The target was dodecin from Clostridia.

Target sequence: MDIEKHLIITGTSETSWKDAITKTITEASKTIDYISGIKILEQRAKIDGNKISEYFVDLDLTFLIDLNRKDDK

Starting nanobody, numbered sequentially along the chain: QVQLVESGGGLVQAGGSLRLSCAASGFTFLIYDFGWYRQAPGKQRELVAAINFLGSTNYGDSVKGRFTISRGNAKNTVYLQMNSLSVEDTAVYYCARKEMSDDGEFPESEVDYWGQGTQVTVSS

Predicted complex (target, then binder):
Amino acid sequence: MDIEKHLIITGTSETSWKDAITKTITEASKTIDYISGIKILEQRAKIDGNKISEYFVDLDLTFLIDLNRKDDK
Amino acid sequence: QVQLVESGGGLVQAGGSLRLSCAASGFTFLIYDFGWYRQAPGKQRELVAAINFLGSTNYGDSVKGRFTISRGNAKNTVYLQMNSLSVEDTAVYYCARKEMSDDGEFPESEVDYWGQGTQVTVSS
């Protein structure tokens, strides 16, 4: 029986929501080998001086935990 | 080094099925959109199916309901299930990737890497 696990993470960027998404998934993939799905939960922005100063994205990363998984794999 | 390697092509009888695979390596699979294009002799290359990084799909009109694109994110592989094949589906099928977007579009001008192609031949 596989267990589905979710990781809720927030990414940030001074440039764009796309950049926040890209950097966040890239970093998560360095430590999680079994990412099976991605969901964008929310896109947010901090407003400073009538312009966006920071972009935020909340992501739900889905991955499976195999109960028969061997070491470091 | 970026690689997209197609497999699963071949000769099939009309009405039959084939499943194409596109194995990807050398880049972060999860942040890209993928598509299948095809080109028959003497014709322009056309979009068959596309799938974005969130799993949203888009299909060419001539294949809707017969073909299904999917992505195995944990296996770095894109698939094309082709059912109810006809001679008009005979073509070289190419795997393609582009930078992710959330609009579901897969224009040829945005493709930044193509696979080598795999031949699909449908006999009557």
């Amino acid at each position: 029986m596989d267990i589905e696990k979710h990781l809720i993470i927030t990414g940030t960027s001074e440039t764009s929501w796309k950049d926040a998404i890209t950097k966040t998934i890239t970093e998560a993939s360095k430590t999680i080998d079994y990412i099976s799905g991605i969901k964008i939960l929310e896109q947010r922005a901090k407003i400073d001086g009538n312009k966006i100063s920071e972009y935020f994205v909340d992501l739900d990363l889905t991955f499976l935990i195999d109960l028969n998984r061997k070491d470091d794999k | 080094q970026v690689q997209l390697v197609e497999s699963g092509g071949g000769l099939v009888q009309a009405g039959g099925s084939l499943r194409l695979s596109c194995a990807a390596s050398g880049f972060t699979f999860l942040i890209y959109d993928f598509g299948w294009y095809r080109q028959a002799p003497g014709k322009q290359r056309e979009l068959v199916a596309a799938i974005n990084f969130l799993g949203s799909t888009n299909y060419g009109d001539s294949v809707k309901g017969r073909f299904t694109i999917s992505r195995g994110n944990a296996k770095n592989t894109v698939y094309l299930q082709m059912n109810s094949l006809s001679v008009e589906d005979t073509a070289v099928y190419y795997c393609a990737r582009k930078e992710m977007s959330d609009d579901g579009e897969f224009p040829e001008s945005e493709v930044d890497y193509w696979g080598q192609g795999t031949q699909v031949t449908v006999s009557s």

All structures and outcomes described here were computed, and none was measured in an experiment.

The first round introduced F53S+L54I into the binder's CDR2 and came out far behind the starting design in the prediction. F53 had packed against target I21 and I40, and L54 against target I38 and I40, but the variant could not be placed reliably. Serine probably left this hydrophobic patch poorly covered, although the two mutations were not separated.

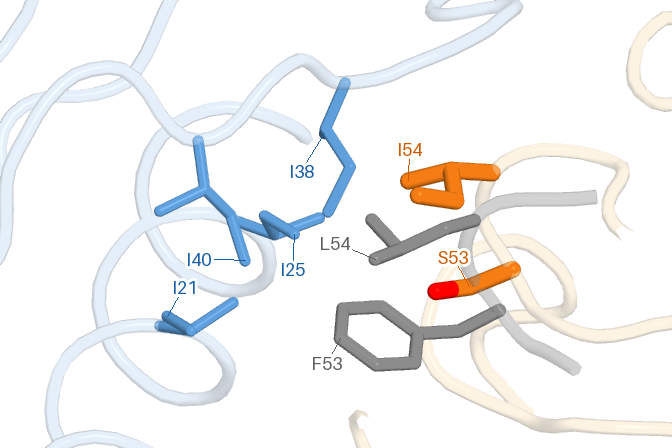
F53S+L54I beside target I21, I38 and I40, with old side chains in gray, new ones in orange and target residues in blue. These views use one predicted model apiece and draw its polar contacts as dashes; the discussion ignores those that don't recur across predictions.

L54Y alone was expected to reduce affinity greatly. The leucine's contacts with target strand residues I38 and I40 gave way to an uncertain binding mode, suggesting that a bulky, rigid ring suited this site poorly.

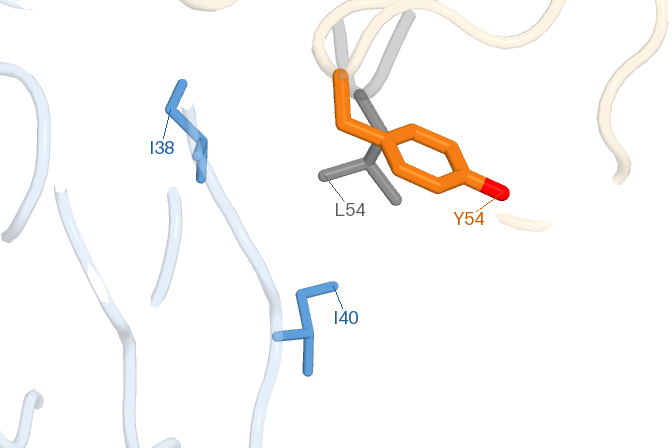
L54Y overlaid on the baseline pose, near target I38 and I40.

The combination L30Y+F53I+L54V was far inferior by the score. It enlarged CDR1 residue 30, which had rested against target I25, I35 and I38, while shrinking both CDR2 side chains. No dependable complex emerged, so broadly hydrophobic character was apparently insufficient without a matching shape.

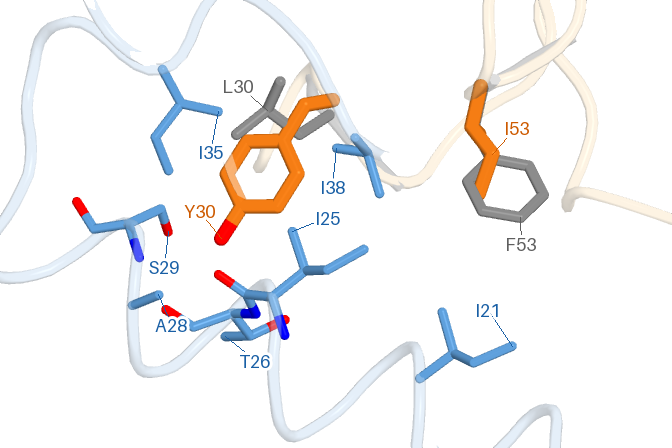
L30Y+F53I overlaid on the baseline pose, near target I21, I25, I35 and I38.

With L30K+L54T+M100D, the design fell far behind in the prediction. M100 in CDR3 had lain against target K18, I21 and T22. Aspartate might in principle have paired with that lysine, but the variant found no convincing orientation, plausibly because charges at binder positions 30 and 100 were costly to bury against isoleucines.

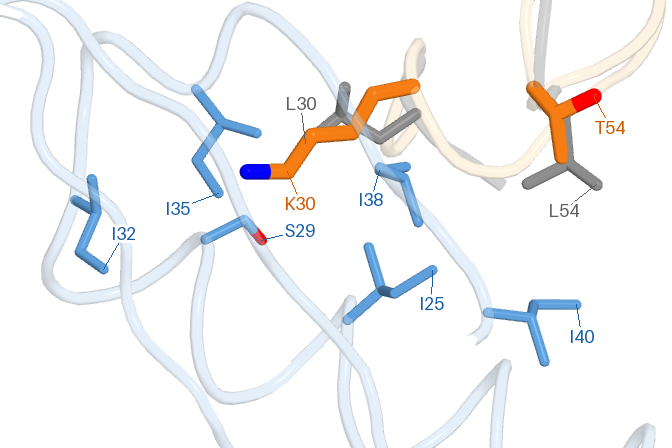
L30K+L54T overlaid on the baseline pose, near target I25, I35, I38 and I40.

A large reduction in affinity was expected from L30M+F53I+L54V. All three side chains remained nonpolar, yet their packing on the target's isoleucines could no longer be modelled with confidence. The F53I+L54V pair, shared with the third round, was a possible common cause.

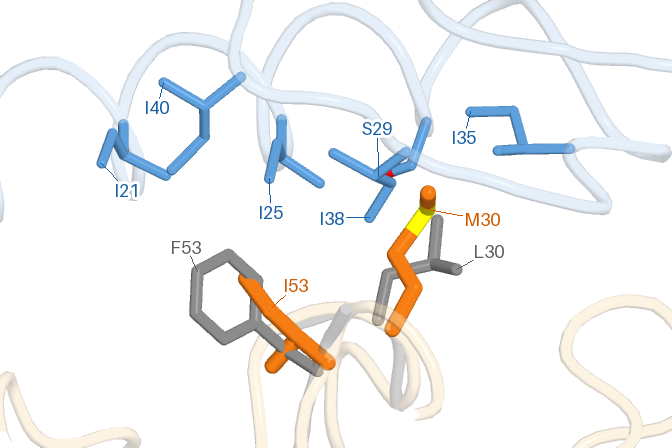
L30M+F53I overlaid on the baseline pose, near target I21, I25, I35 and I38.

The sixth round tested L54I by itself, and it was far inferior by the score. Leucine's fit against target I38 and I40 was replaced by an unresolved placement. Isoleucine has the same volume but branches nearer the backbone, so shape or loop conformation probably mattered. This mutation alone could have accounted for the first round's result.

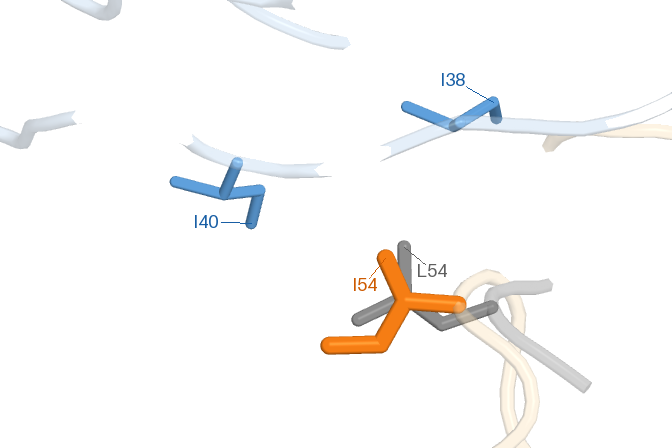
L54I beside target I38 and I40.

M100I came out ahead in the prediction and became the baseline. The isoleucine kept methionine's contacts with target helix residues K18, I21 and T22, and its backbone gained a hydrogen bond to K18. A less flexible, β-branched side chain may have steadied CDR3 against the helix.

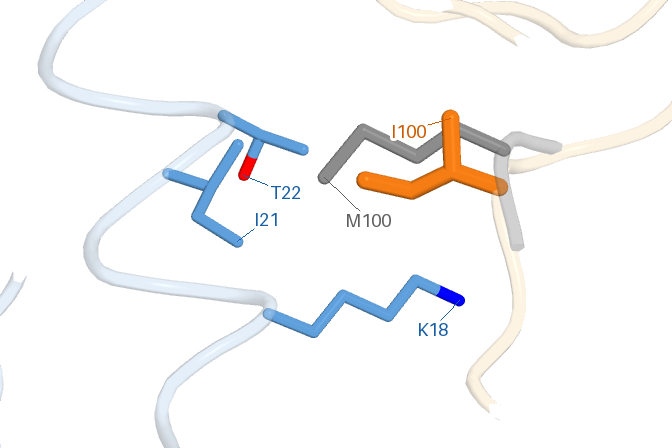
M100I beside target K18, I21 and T22.

On this baseline, F53I was expected to reduce affinity sharply. The phenylalanine had contacted target I21, I25 and I38, whereas isoleucine only grazed I21 and I38. Binder framework residue A74 also lost its contact with target Y34. The ring seemed to provide the reach needed to bridge the target's helix and strand.

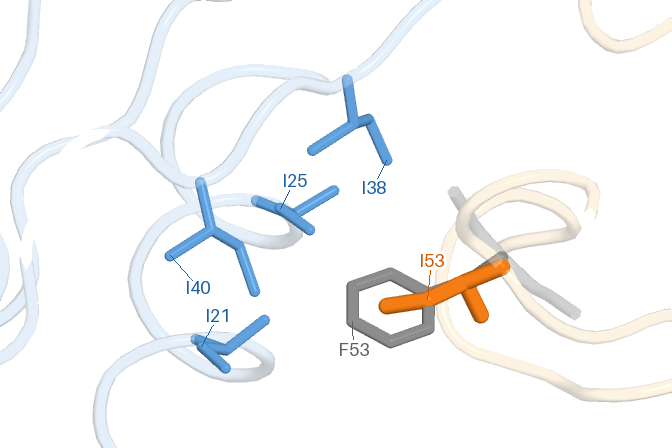
F53I beside target I21, I25, I38 and I40.

Next, I100L+G104P came out far behind in the prediction. I100 had engaged target K18, I21 and T22, while G104 had made no consistent contact, and the variant's position was uncertain. Either leucine fitted the helix less well or proline distorted CDR3, or perhaps both; the round could not distinguish these possibilities.

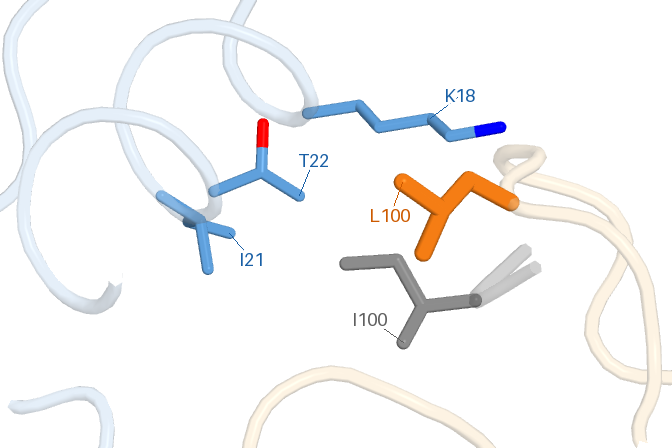
I100L overlaid on the baseline pose, near target K18, I21 and T22.

By the score, L30M+F53M+L54V was greatly inferior to the baseline. The original residues had together covered target I21, I25, I35, I38 and I40, and their replacements yielded no reliable arrangement. Flexible methionines and a shorter valine may have reproduced that surface poorly.

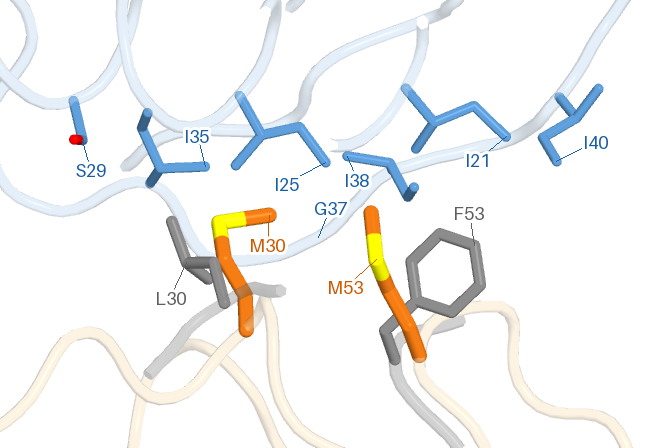
L30M+F53M beside target I21, I25, I35 and I38.

The eleventh round, T28I+L54M+D102I, was expected to enhance affinity, and all three mutations were carried forward. Binder T28 had only brushed target T26 and S29, whereas I28 packed against T26. M54, unbranched and flexible, lay against target K39 and I40 where leucine had met I38 and I40. In CDR3, D102 had lacked a stable partner, but I102 reached target I21 and I40. Wider hydrophobic coverage was a plausible explanation, although no single mutation could be credited.

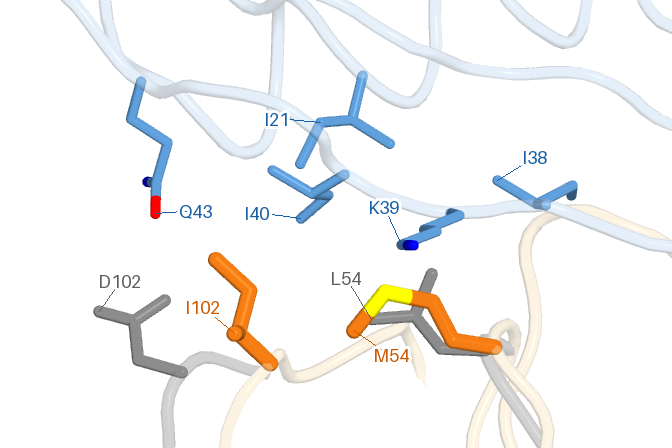
L54M+D102I beside target I21, K39 and I40.

I28Q+M54Y proved far inferior to this new baseline by the score. Q28 retained the packing on target T26 and added hydrogen bonds to T26 and S29, while Y54 contacted target I38 and I40 instead of K39 and I40. These contacts did not explain the decline, though it agreed with the earlier result for tyrosine at position 54.

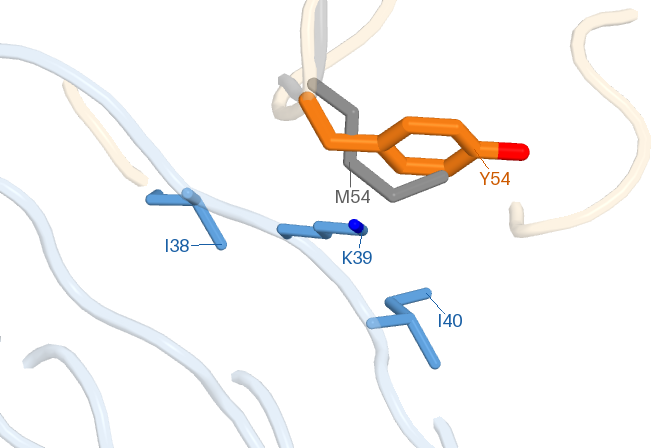
M54Y beside target I38, K39 and I40.

The prediction put I28V+P107L ahead, and both mutations entered the baseline. V28 merely skimmed target T26 and S29, giving up isoleucine's firmer contact with T26, and binder residue 107 had no persistent target contact before or after. Elsewhere, however, binder I102 gained contacts with target W17 and Q43. Removing the proline may have allowed CDR3 to settle differently, but that mutation was not tested alone.

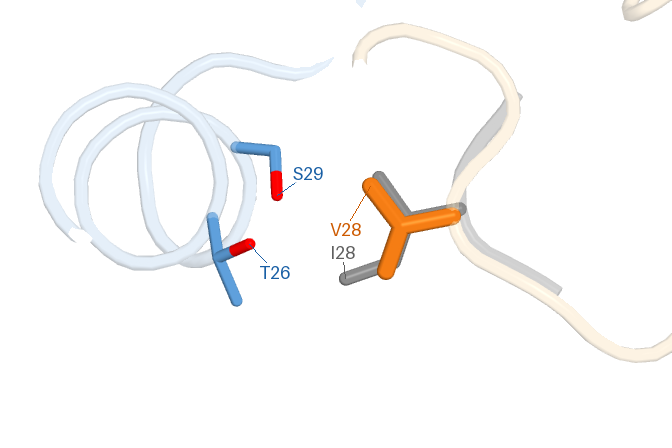
I28V beside target T26 and S29.

I100T was expected to reduce affinity substantially. Threonine made a backbone hydrogen bond to target K18 but lost isoleucine's packing on K18, I21 and T22. Binder E99 also stopped packing against K18, and binder I102 exchanged target W17 and I40 for K18. Since threonine is also β-branched, nonpolar bulk appeared to matter more here than branching or the hydrogen bond alone.

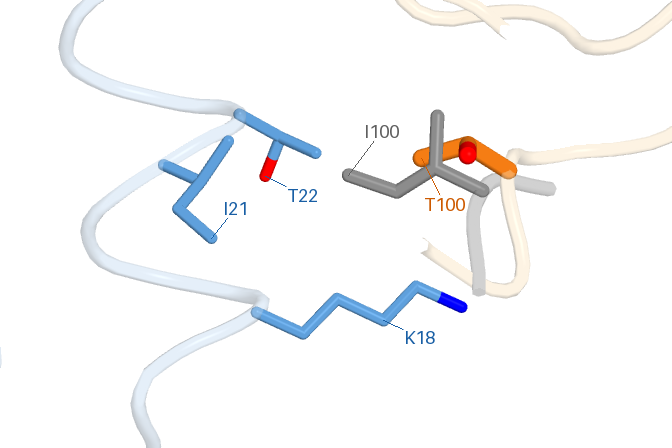
I100T beside target K18, I21 and T22.

The pair I31S+I102Q finished far behind the baseline in the prediction. Binder I31 had covered target T22 and I25, and I102 had contacted target W17, I21, I40 and Q43. With both made polar, no well-defined complex was obtained, consistent with a loss of hydrophobic burial at one or both sites.

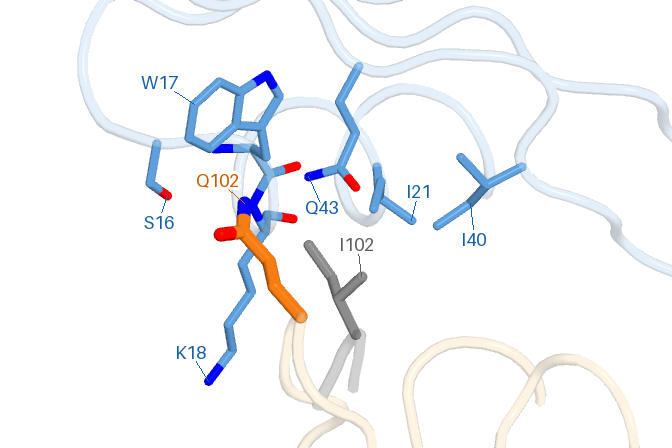
I102Q overlaid on the baseline pose, near target W17, I21, I40 and Q43.

F53Y+E99R+I100L was far inferior by the score. It added a hydroxyl to a ring surrounded by target I21, I25, I38 and I40, replaced the salt-bridge partner of target K18 with a positive charge, and reshaped binder residue 100 against the helix. Any of these could have contributed, and the variant's placement was too uncertain to reveal new contacts.

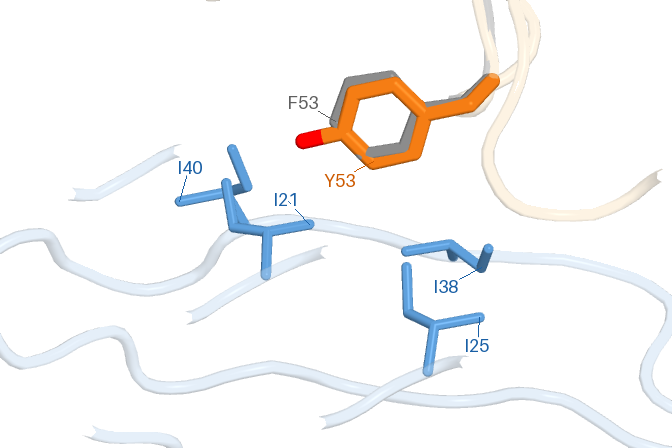
F53Y overlaid on the baseline pose, near target I21, I25, I38 and I40.

The best design overall carried T28V+L54M+M100I+D102I+P107L. It came out far ahead of the starting nanobody in the prediction, with a confidently modelled interface.

Final sequence: QVQLVESGGGLVQAGGSLRLSCAASGFVFLIYDFGWYRQAPGKQRELVAAINFMGSTNYGDSVKGRFTISRGNAKNTVYLQMNSLSVEDTAVYYCARKEISIDGEFLESEVDYWGQGTQVTVSS

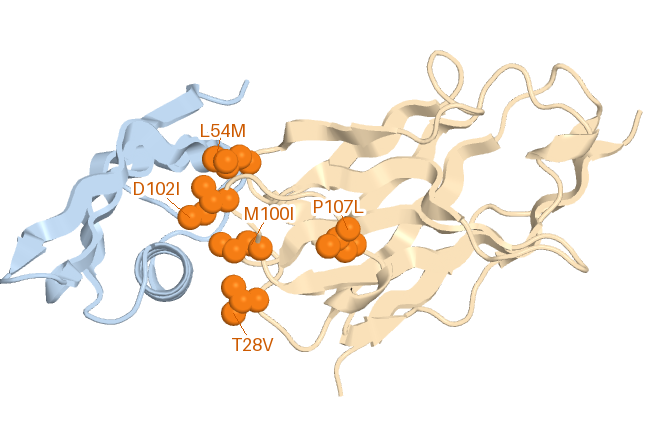
The final complex, with the target in pale blue, the binder in pale orange and side chains that differ from the start as orange spheres.

Taken together, the predictions favored a binder that covered the target's isoleucine-rich helix and strand with closely fitting nonpolar side chains. In CDR1, L30 met target I25, I35 and I38, and I31 met target T22 and I25, although neither was varied alone. In CDR2, the preference was for phenylalanine at 53 and for leucine or methionine at 54. In CDR3, it was for isoleucine at 100, against the helix, and the best design added another at 102, extending to target W17 and Q43. Polar contacts complemented this core: binder E99 formed a salt bridge with target K18, and framework N73 hydrogen-bonded to the backbone of target S36, beside the packing of binder A74 on target Y34.

The predictions disfavored a smaller side chain at binder position 53, β-branching or tyrosine at 54, and a polar residue at 100. On the weaker evidence of combined mutations, they also argued against polar or charged residues at 30, 31 and 102, and against reversing the charge at 99.